# Reading a Binder Interface on a Histidine Kinase-like ATPase Domain

The surface covered by this binder is mostly helical and has two characters. One part is acidic, lined with aspartate and glutamate. The other is nonpolar, rich in methionine with valine, leucine and cysteine nearby. A lone arginine sits off to one side. The surface belongs to a histidine kinase-like ATPase domain protein from Peptoniphilus, and the binder is a minibinder of 63 residues.

Target: MNRFKLIIPACSKYFGSVRLFVSGILSVENLCFDAIEDLKMAVTEGLNILILDGKKENIELEFILENKTMTAIINNFDIERDDQNDMAFMVLRCLVDEVTLEDNKLLIKKTCNE

Starting binder: MRRRRFLRIFIRLLEHFSAEDLKDYAERRSERIEDNKDDPDDVLYYLIKLIKRYAEEAYRARR

Structure prediction before any mutation:
């Protein structure tokens, strides 16, 4: 089990850096391109939810890679339910295999099935 | 190929949300994307453009 942690300021200009980090850590795992891209989009949307909610604190992300399953965790994801967030969660569910909100964390999982 | 995947996401959103709600979602995301226009790897950019186009067409069709 490989676990990675990344901390960024709560600022959208660093979202590209997060996507580069994800690409870098997953490129060595023989995962399909489309699954990695779907995860990157889902991570980006999770970050957008936080920014639009007005979070100012640093954002901590964790990435877990086990076999062909990629897990991204966004910590301190204390988000209230509303229509805009419901849409964002639907986009997430279209992109990845699992979307879970537990313990103030967003957990998203994508399995690369070739 | 990517455009067809985004269209599927868009169609699923239309099953659950009104055109006005989708317009509001796209507008909020467009502000963020304009701040980072030079990121060609932001695939949500294309999804948001599809949502905006649909919302504008639906609004005009009411007239």
């Amino acid at each position: 089990m490989n676990r990675f942690k990344l901390i960024i300021p709560a600022c959208s200009k660093y979202f590209g850096s997060v996507r580069l980090f994800v690409s870098g850590i997953l490129s060595v795992e023989n995962l399909c391109f489309d699954a990695i891209e779907d995860l990157k989009m889902a991570v980006t949307e999770g970050l957008n939810i936080l920014i639009l909610d007005g979070k100012k604190e640093n954002i901590e992300l964790e990435f877990i890679l086990e076999n062909k399953t990629m897990t991204a965790i966004i910590n301190n994801f204390d988000i209230e339910r509303d229509d805009q967030n419901d849409m964002a969660f639907m986009v997430l569910r279209c992109l990845v295999d699992e979307v879970t909100l537990e313990d103030n964390k967003l957990l998203i999982k994508k399995t690369c099935n070739e | 190929m990517r455009r067809r995947r985004f269209l599927r996401i868009f169609i699923r959103l239309l099953e659950h949300f009104s055109a006005e709600d989708l317009k509001d979602y796209a507008e909020r995301r467009s502000e963020r994307i304009e701040d980072n226009k030079d990121d060609p790897d932001d695939v949500l950019y294309y999804l948001i453009k599809l949502i905006k186009r649909y919302a504008e067409e639906a609004y005009r069709a009411r007239r």

Helices 1, 2 and 3 below always belong to the binder. In the starting model, helix 1 brings Arg2 and Arg5 to target Glu37 and Asp38, and lays Ile9 and Leu13 along target Met90, Val91, Cys94 and Leu95. Helix 2 brings Tyr25 and Arg29 to target Glu45. Asp39, in the loop before helix 3, pairs with target Arg19.

Structures and binding changes alike are computed here, and no measurement has confirmed them. Each variant is compared with the incumbent, the best-ranked design so far.

## 1. Positions 12 and 43

I'd be grateful if you could tell me: does the p.Arg12Ile/p.Val43Leu variant lose or gain affinity relative to the incumbent?

Result: Neither, by prediction; the two rank about the same, and the starting design remains the incumbent. In helix 1, Ile12 still touches target Cys94, as Arg12 does. In helix 3, Leu43 still rests on target Met41, as Val43 does. Arg28 gains a hydrogen bond to the backbone of target Gln84, while Asp42 loses its contact with target Arg19. Both new side chains are nonpolar against nonpolar neighbors, which probably explains why little changes.

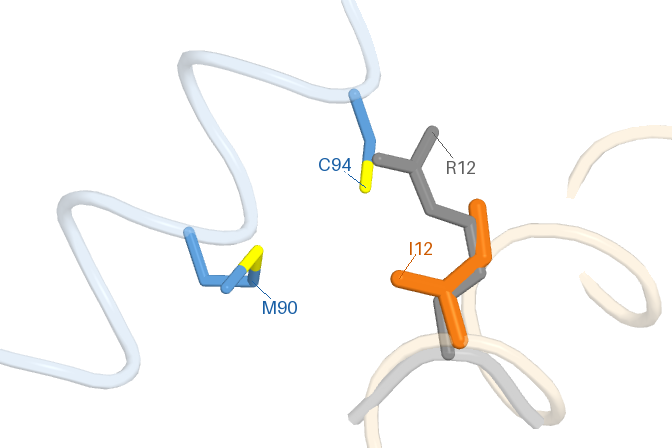
Close-up of p.Arg12Ile near target Met90 and Cys94, with the old side chain gray, the new one orange and the target's residues blue. These views use one predicted model apiece and draw its polar contacts as dashes; only those that persist from model to model count as bonds in the text.

## 2. Positions 16 and 24

Weaker or stronger: the binder with p.His16Asn/p.Asp24Gly?

Result: Stronger, the model predicts, and this variant becomes the incumbent. Asn16, at the end of helix 1, keeps the contact with target Met90 that His16 makes. Gly24, in helix 2, only grazes target Gln84, just as Asp24 does. The listed contacts therefore don't explain the gain, and the two substitutions can't be told apart.

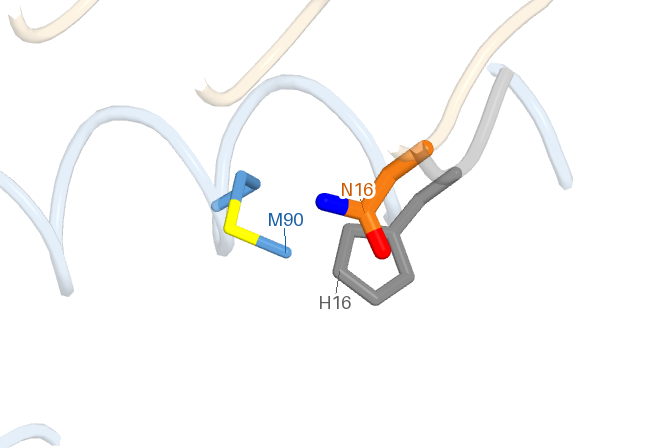
Close-up of p.His16Asn beside target Met90.

## 3. Positions 13, 16, 33 and 41

What happens to binding of the target when the binder carries p.Leu13Arg/p.Asn16Arg/p.Ile33Gln/p.Asp41Asn?

Result: Binding probably deteriorates by a wide margin, and the incumbent stays. In the incumbent, Leu13 and Asn16 of helix 1 lie against target Met90, with Leu13 also reaching Val91. Ile33 of helix 2 meets target Asn48 and Leu52, and the loop residue Asp41 pairs with target Lys40. The variant's placement is too uncertain to show what replaces these contacts. A charged arginine in place of Leu13 probably suits the nonpolar surface poorly, though four substitutions share the result.

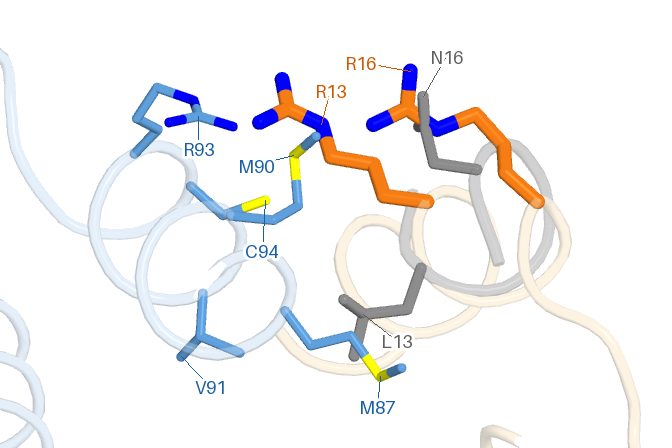
Close-up of p.Leu13Arg and p.Asn16Arg, the variant laid onto the earlier design's pose, with target Met87, Met90, Val91, Arg93 and Cys94.

## 4. Positions 24 and 29

Explain how p.Gly24Ser/p.Arg29His changes binding to the target.

Result: It is expected to erode binding, so the incumbent stays. Arg29, in helix 2, forms a salt bridge with target Glu45 and rests on Leu52. His29 keeps Leu52 and adds target Asn48, but the salt bridge is gone. Ser24 has no lasting contact. Histidine carries a full positive charge less reliably than arginine, which may be why the acidic partner is lost.

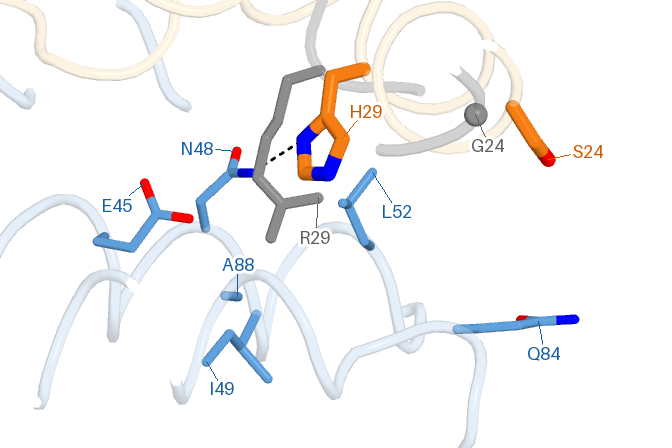
Close-up of p.Arg29His and p.Gly24Ser with target Glu45, Asn48, Ile49, Leu52, Gln84 and Ala88.

## 5. Positions 33 and 39

Does the p.Ile33Gln/p.Asp39Trp variant lose or gain affinity relative to the incumbent?

Result: It loses affinity, and heavily, in the prediction; the incumbent stays. Ile33 of helix 2 touches target Asn48 and Leu52, while Asp39 in the loop forms a salt bridge with target Arg19. The variant has no reliably modelled position, so its new contacts can't be read. Tryptophan has no charge to offer Arg19, a likely part of the loss, but polar Gln33 arrives at the same time.

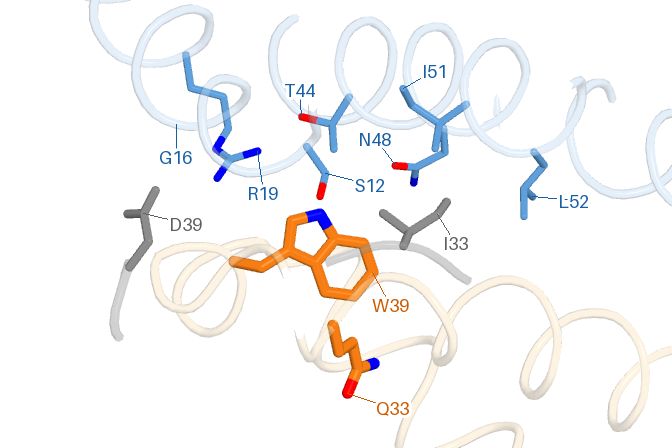
Close-up of p.Asp39Trp and p.Ile33Gln, the variant laid onto the earlier design's pose, with target Ser12, Gly16, Arg19, Thr44, Asn48, Ile51 and Leu52.

## 6. Positions 13, 21, 22 and 47

Weaker or stronger: the binder with p.Leu13Asn/p.Asp21Pro/p.Leu22Ala/p.Leu47Tyr?

Result: Much weaker, the model predicts, and the incumbent stays. Leu13 of helix 1 covers target Met90 and Val91, and Asp21 of helix 2 rests on Met87. Leu22 in helix 2 and Leu47 in helix 3 make only slight contact, with target Met87 and Met41 respectively. Again the variant can't be placed with confidence. Polar Asn13 is probably a poor substitute for leucine beside methionine and valine, but no single substitution can be held responsible.

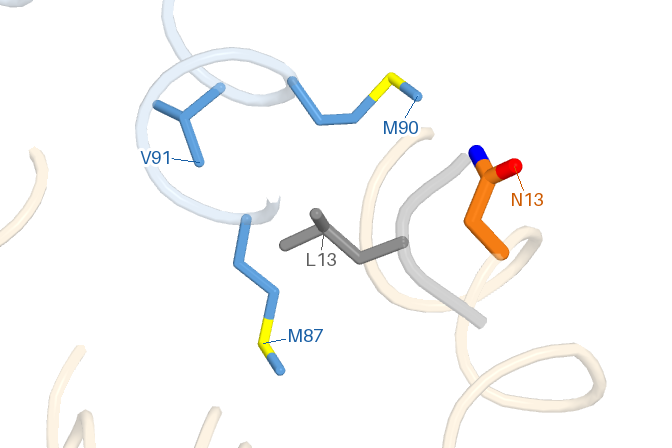
Close-up of p.Leu13Asn, the variant laid onto the earlier design's pose, with target Met87, Met90 and Val91.

## 7. Positions 33 and 42

What happens to binding when the binder carries p.Ile33Val/p.Asp42Glu?

Result: Binding probably deteriorates, and the incumbent stays. Asp42, at the start of helix 3, forms a salt bridge with target Arg19; Glu42 has no steady contact, although its charge is the same. Val33, in helix 2, loses Ile33's hold on target Asn48 and Leu52. New contacts from Arg5 to target Asp38 and from Asn36 to the backbone of Ser12 don't make up the difference. Valine's smaller size may explain its lost contacts.

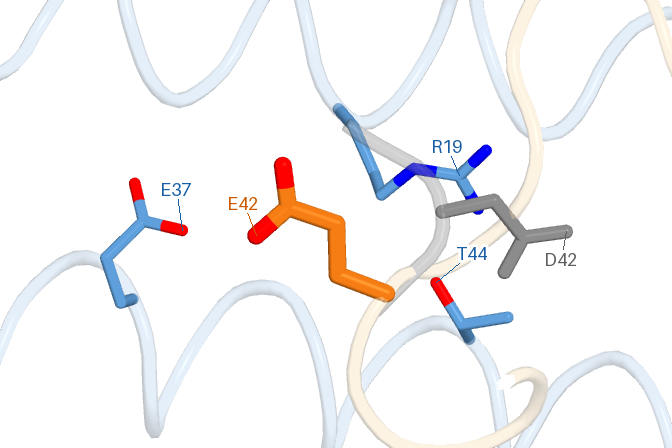
Close-up of p.Asp42Glu with target Arg19, Glu37 and Thr44.

## 8. Positions 44 and 47

Explain briefly how p.Leu44Pro/p.Leu47Val changes binding to the target.

Result: It is predicted to erode binding, and the incumbent stays. Both positions are in helix 3. Leu44 sits firmly on target Thr44 and Glu45, whereas Pro44 merely brushes Glu45 and Val91. Leu47's light touch on target Met41 disappears with Val47. Arg29 also trades target Leu52 for Asn48. The smaller side chains probably cover less of the target, though the two effects can't be separated.

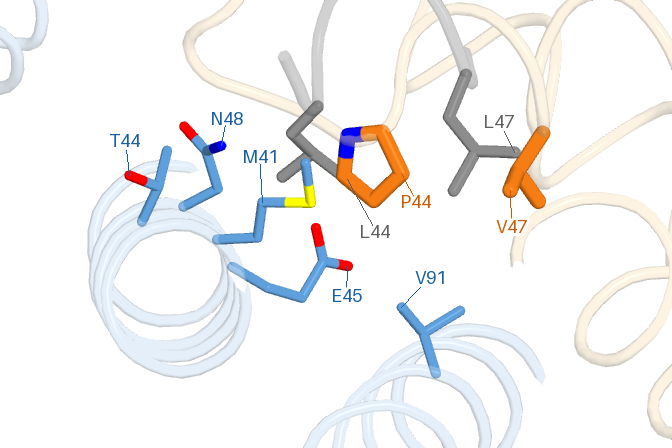
Close-up of p.Leu44Pro and p.Leu47Val with target Met41, Thr44, Glu45, Asn48 and Val91.

## 9. Positions 9, 33 and 34

Could you tell me whether the p.Ile9Val/p.Ile33Ser/p.Glu34Arg variant loses or gains affinity relative to the incumbent?

Result: It loses affinity, according to the prediction, and the incumbent stays. In helix 1, Ile9 contacts target Cys94 and Leu95; Val9 keeps Leu95 but swaps Cys94 for Val91. In helix 2, Ser33 drops target Asn48 and Leu52, and Arg34 lacks the backbone hydrogen bond that Glu34 makes to Ser12. Serine is small and polar, so it probably can't replace isoleucine's nonpolar contact with Leu52.

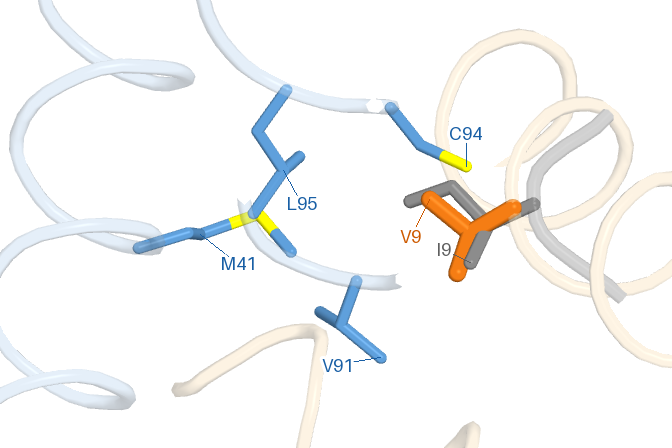
Close-up of p.Ile9Val with target Met41, Val91, Cys94 and Leu95.

## 10. Positions 5 and 43

Weaker or stronger: the binder with p.Arg5Lys/p.Val43Asp?

Result: Stronger, by prediction, and this variant becomes the incumbent. In helix 1, Lys5 keeps the salt bridge with target Asp38 but gives up the one Arg5 has with Asp34. In helix 3, Asp43 still touches target Met41, yet now sits near Glu37, a negative charge like its own. Phe6 gains contact with Met41. These changes point both ways, so the contacts don't clearly account for the gain.

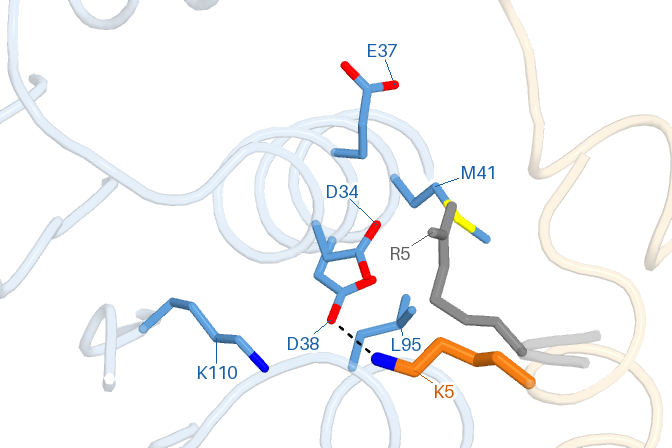
Close-up of p.Arg5Lys with target Asp34, Glu37, Asp38, Met41, Leu95 and Lys110.

## 11. Positions 2 and 9

What happens to binding of the target when the binder carries p.Arg2Leu/p.Ile9Gln?

Result: Binding probably deteriorates sharply, and the incumbent stays. Both positions are in helix 1. Arg2 forms a salt bridge with target Asp38; Leu2 rests on Met41 instead. Gln9 keeps target Cys94 but loses Leu95. Arg12, Asn16 and Asp21 also lose contacts, with target Cys94, Met90 and Met87 respectively. Uncharged leucine can't pair with an acidic residue, a probable contributor, although Gln9 may matter as much.

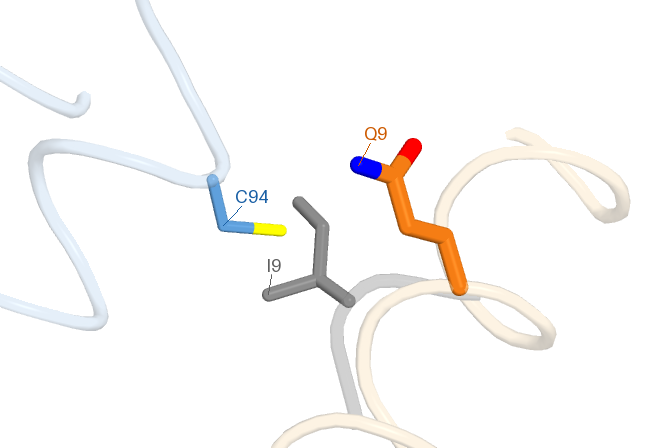
Close-up of p.Ile9Gln, the old binder laid onto the new pose, with target Cys94.

## 12. Positions 21, 32 and 53

Explain how p.Asp21Thr/p.Arg32Leu/p.Arg53Glu changes binding to the target.

Result: It is predicted to boost binding, and this variant becomes the incumbent. In helix 2, Thr21 keeps target Met87 and adds Asp83 and Gln84. Arg32 has a hydrogen bond to target Ser12 and touches Ile51; Leu32 instead rests on Ser12, Asn48 and Leu52. Position 53, in helix 3, has no steady contact either way. Asp42 and Leu44 lose some contacts elsewhere. Nonpolar Leu32 probably suits Leu52, but the gain belongs to the set.

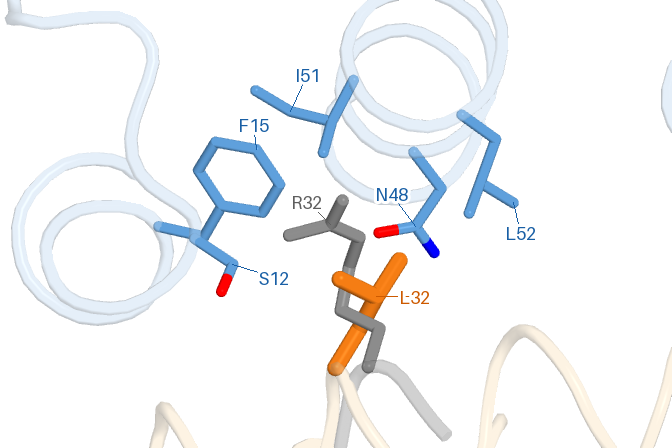
Close-up of p.Arg32Leu with target Ser12, Phe15, Asn48, Ile51 and Leu52.

## 13. Positions 2, 28, 35 and 41

Does the p.Arg2Leu/p.Arg28Ser/p.Asp35Gln/p.Asp41Glu variant lose or gain affinity relative to the incumbent?

Result: It loses affinity in the prediction, and the incumbent stays. Arg2 of helix 1 now has salt bridges with target Asp34 and Asp38; Leu2 has no steady contact. In helix 2, Ser28 still touches target Leu52 but loses Arg28's hydrogen bonds, while Gln35 keeps the one to Ser12. Glu41, in the loop, loses target Arg19. The missing positive charge at position 2 is a likely factor, not an isolated one.

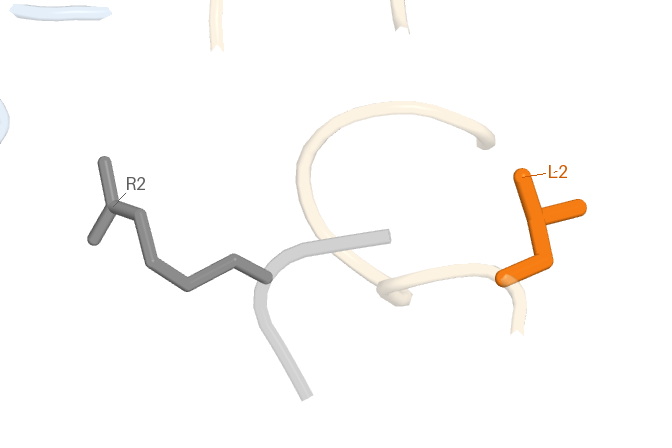
Close-up of p.Arg2Leu, the old binder laid onto the new pose, where no target residue is close enough to be drawn.

## 14. Positions 13 and 29

Weaker or stronger: the binder with p.Leu13Met/p.Arg29Glu?

Result: Far weaker, the model predicts, and the incumbent stays. In helix 1, Met13 keeps target Met87 and Met90 but loses Val91. In helix 2, Glu29 forms a hydrogen bond with target Asn48, yet the salt bridge between Arg29 and Glu45 gives way to two negative charges side by side. Their repulsion probably hurts, but the loss at position 13 is part of the same result.

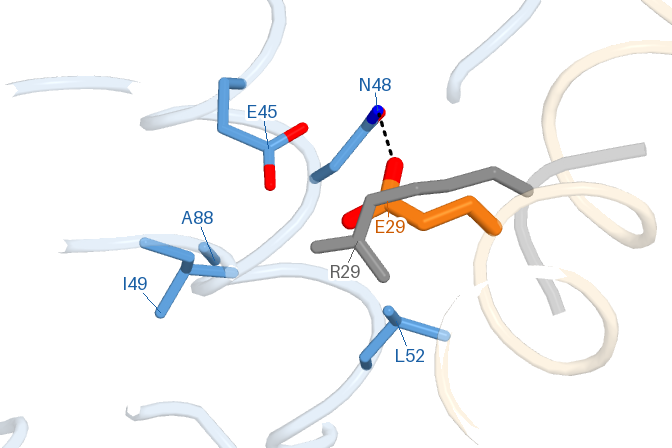
Close-up of p.Arg29Glu with target Glu45, Asn48, Ile49, Leu52 and Ala88.

## 15. Positions 13 and 43

What happens to binding when the binder carries p.Leu13Trp/p.Asp43Glu?

Result: Binding probably deteriorates severely, and the incumbent stays. Leu13, in helix 1, touches target Met87, Met90 and Val91; Trp13 keeps only Met90. In helix 3, Glu43 repeats Asp43's contacts, resting on target Met41 near Glu37. Tryptophan is nonpolar enough but much larger than leucine, so poor fit is a plausible reason.

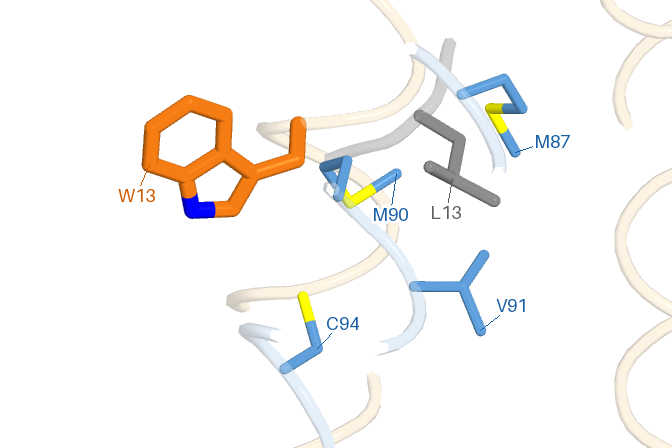
Close-up of p.Leu13Trp with target Met87, Met90, Val91 and Cys94.

## 16. Positions 22 and 36

Explain briefly how p.Leu22Val/p.Asn36Ala changes binding to the target.

Result: It is expected to erode binding, and the incumbent stays. Both positions are in helix 2. Val22 keeps Leu22's contact with target Met87. The side chain of Asn36 makes hydrogen bonds to the backbone of target Ser12, Phe15 and Gly16; Ala36, which can't form them, only rests on Ser12. Arg2 and Phe6 also lose contacts, with target Glu37 and Leu95. The contacts don't settle which substitution matters more.

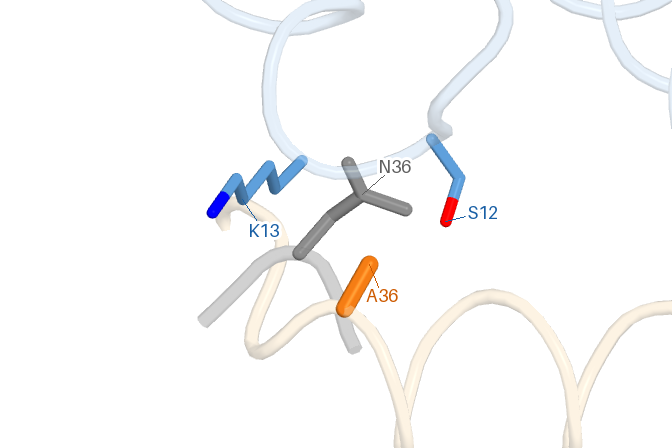
Close-up of p.Asn36Ala, the old binder laid onto the new pose, with target Ser12 and Lys13.

## 17. Positions 6, 31, 36 and 44

Does the p.Phe6Met/p.Glu31Ala/p.Asn36Ala/p.Leu44Met variant lose or gain affinity relative to the incumbent?

Result: It gains affinity, by prediction, and becomes the incumbent. Met6, in helix 1, keeps target Met41 but loses Leu95. Met44, in helix 3, keeps Met41 and adds Glu45. In helix 2, position 31 has no steady contact before or after, and Ala36 again gives up Asn36's hydrogen bonds. Asp41 and Leu47 gain contact with target Met41. More nonpolar contact around Met41 may help, but no one substitution earns the credit.

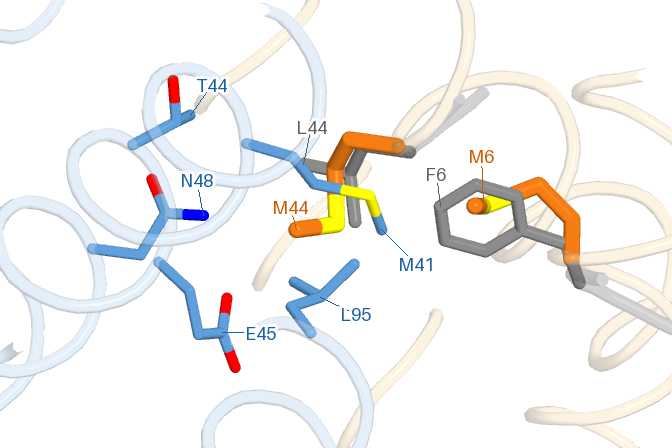
Close-up of p.Leu44Met and p.Phe6Met with target Met41, Thr44, Glu45, Asn48 and Leu95.

## 18. Positions 25, 28, 35 and 43

Weaker or stronger: the binder with p.Tyr25His/p.Arg28Met/p.Asp35Phe/p.Asp43Gln?

Result: Much weaker, the model predicts, and the incumbent stays. In helix 2, Tyr25 has a hydrogen bond to target Glu45 and lies against Met87 and Ala88. Arg28 bonds to the backbone of target Leu52, and Asp35 lightly meets Ser12 and Lys13. Asp43, in helix 3, touches Met41. The variant's pose is too uncertain to compare. Histidine is smaller and more polar than tyrosine, so it probably covers Met87 and Ala88 less well, though the other three changes confound this.

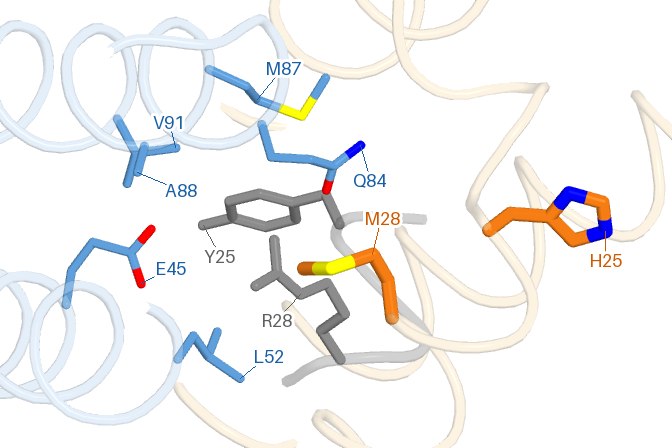
Close-up of p.Tyr25His and p.Arg28Met, the variant laid onto the earlier design's pose, with target Glu45, Leu52, Gln84, Met87, Ala88 and Val91.

## 19. Positions 10, 28 and 51

What happens to binding of the target when the binder carries p.Phe10Leu/p.Arg28Ser/p.Ile51Val?

Result: Binding probably stays about level, and the incumbent stays. Position 10, in helix 1, has no steady contact either way. Ser28, in helix 2, still touches target Leu52 and exchanges a hydrogen bond to its backbone for one to Gln84. Val51, in helix 3, newly meets target Met87. Thr21 and Tyr25 lose backbone hydrogen bonds to Gln84. These gains and losses may roughly cancel.

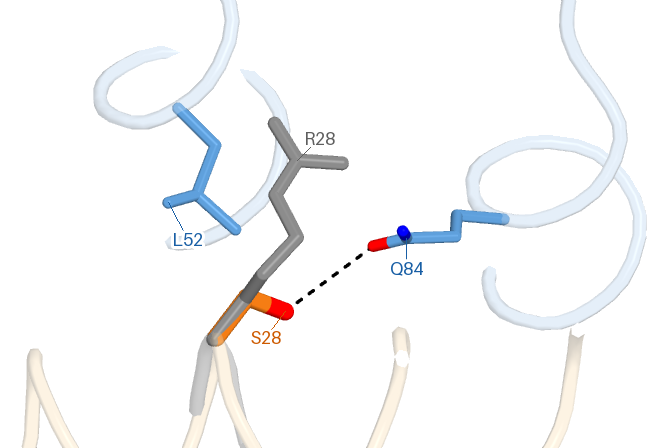
Close-up of p.Arg28Ser with target Leu52 and Gln84.

## The final design

The best-ranked design overall is the one carrying p.Phe6Met/p.Glu31Ala/p.Asn36Ala/p.Leu44Met on top of the earlier accepted substitutions. It is predicted to bind far better than the starting design, and its modelled interface is confident. Whether it binds in reality is unknown.

Final binder: MRRRKMLRIFIRLLENFSAETLKGYAERRSALIEDAKDDPDDDMYYLIKLIKEYAEEAYRARR

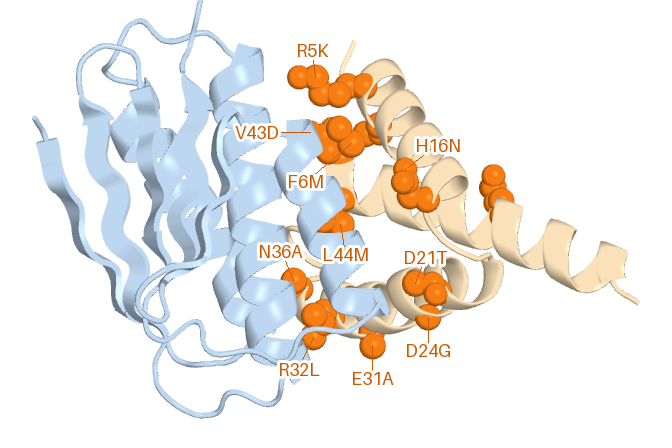
The whole final complex, target pale blue and binder pale orange, with the side chains that differ from the start as orange spheres.

## What this target wants from a binder

The predictions favor positive charge at the acidic end. Arg2 faces target Asp34 and Asp38, and both variants with leucine there rank lower. Position 5 appears to accept lysine as well as arginine. Arg29 answers target Glu45; histidine and especially glutamate accompany losses.

They also favor well-fitted nonpolar side chains over the methionine-rich surface. Leu13 stands out: arginine, asparagine, methionine and tryptophan all come with large losses, though always alongside other substitutions. Isoleucine at 9 looks better than valine or glutamine, with the same caution. Near target Met41, methionine at 6 and 44 belongs to the best design, while proline at 44 accompanies a loss. Leu32 suits the area around Asn48 and Leu52. Every change at Ile33 comes with a loss, but that residue is not among the final design's listed contacts, so its role there is unclear.

Tyr25 combines a hydrogen bond with nonpolar contact and seems worth keeping, on the evidence of one crowded variant. Other positions look more forgiving: serine at 28 appears in one level result and one loss, and alanine at 36 in one loss and one gain. Asp43 is accepted despite lying near target Glu37, so a single unfavorable contact needn't decide the ranking.

What the predictions advise against is polar or oversized side chains at position 13, negative charge facing Glu45, and loss of the positive charge at position 2.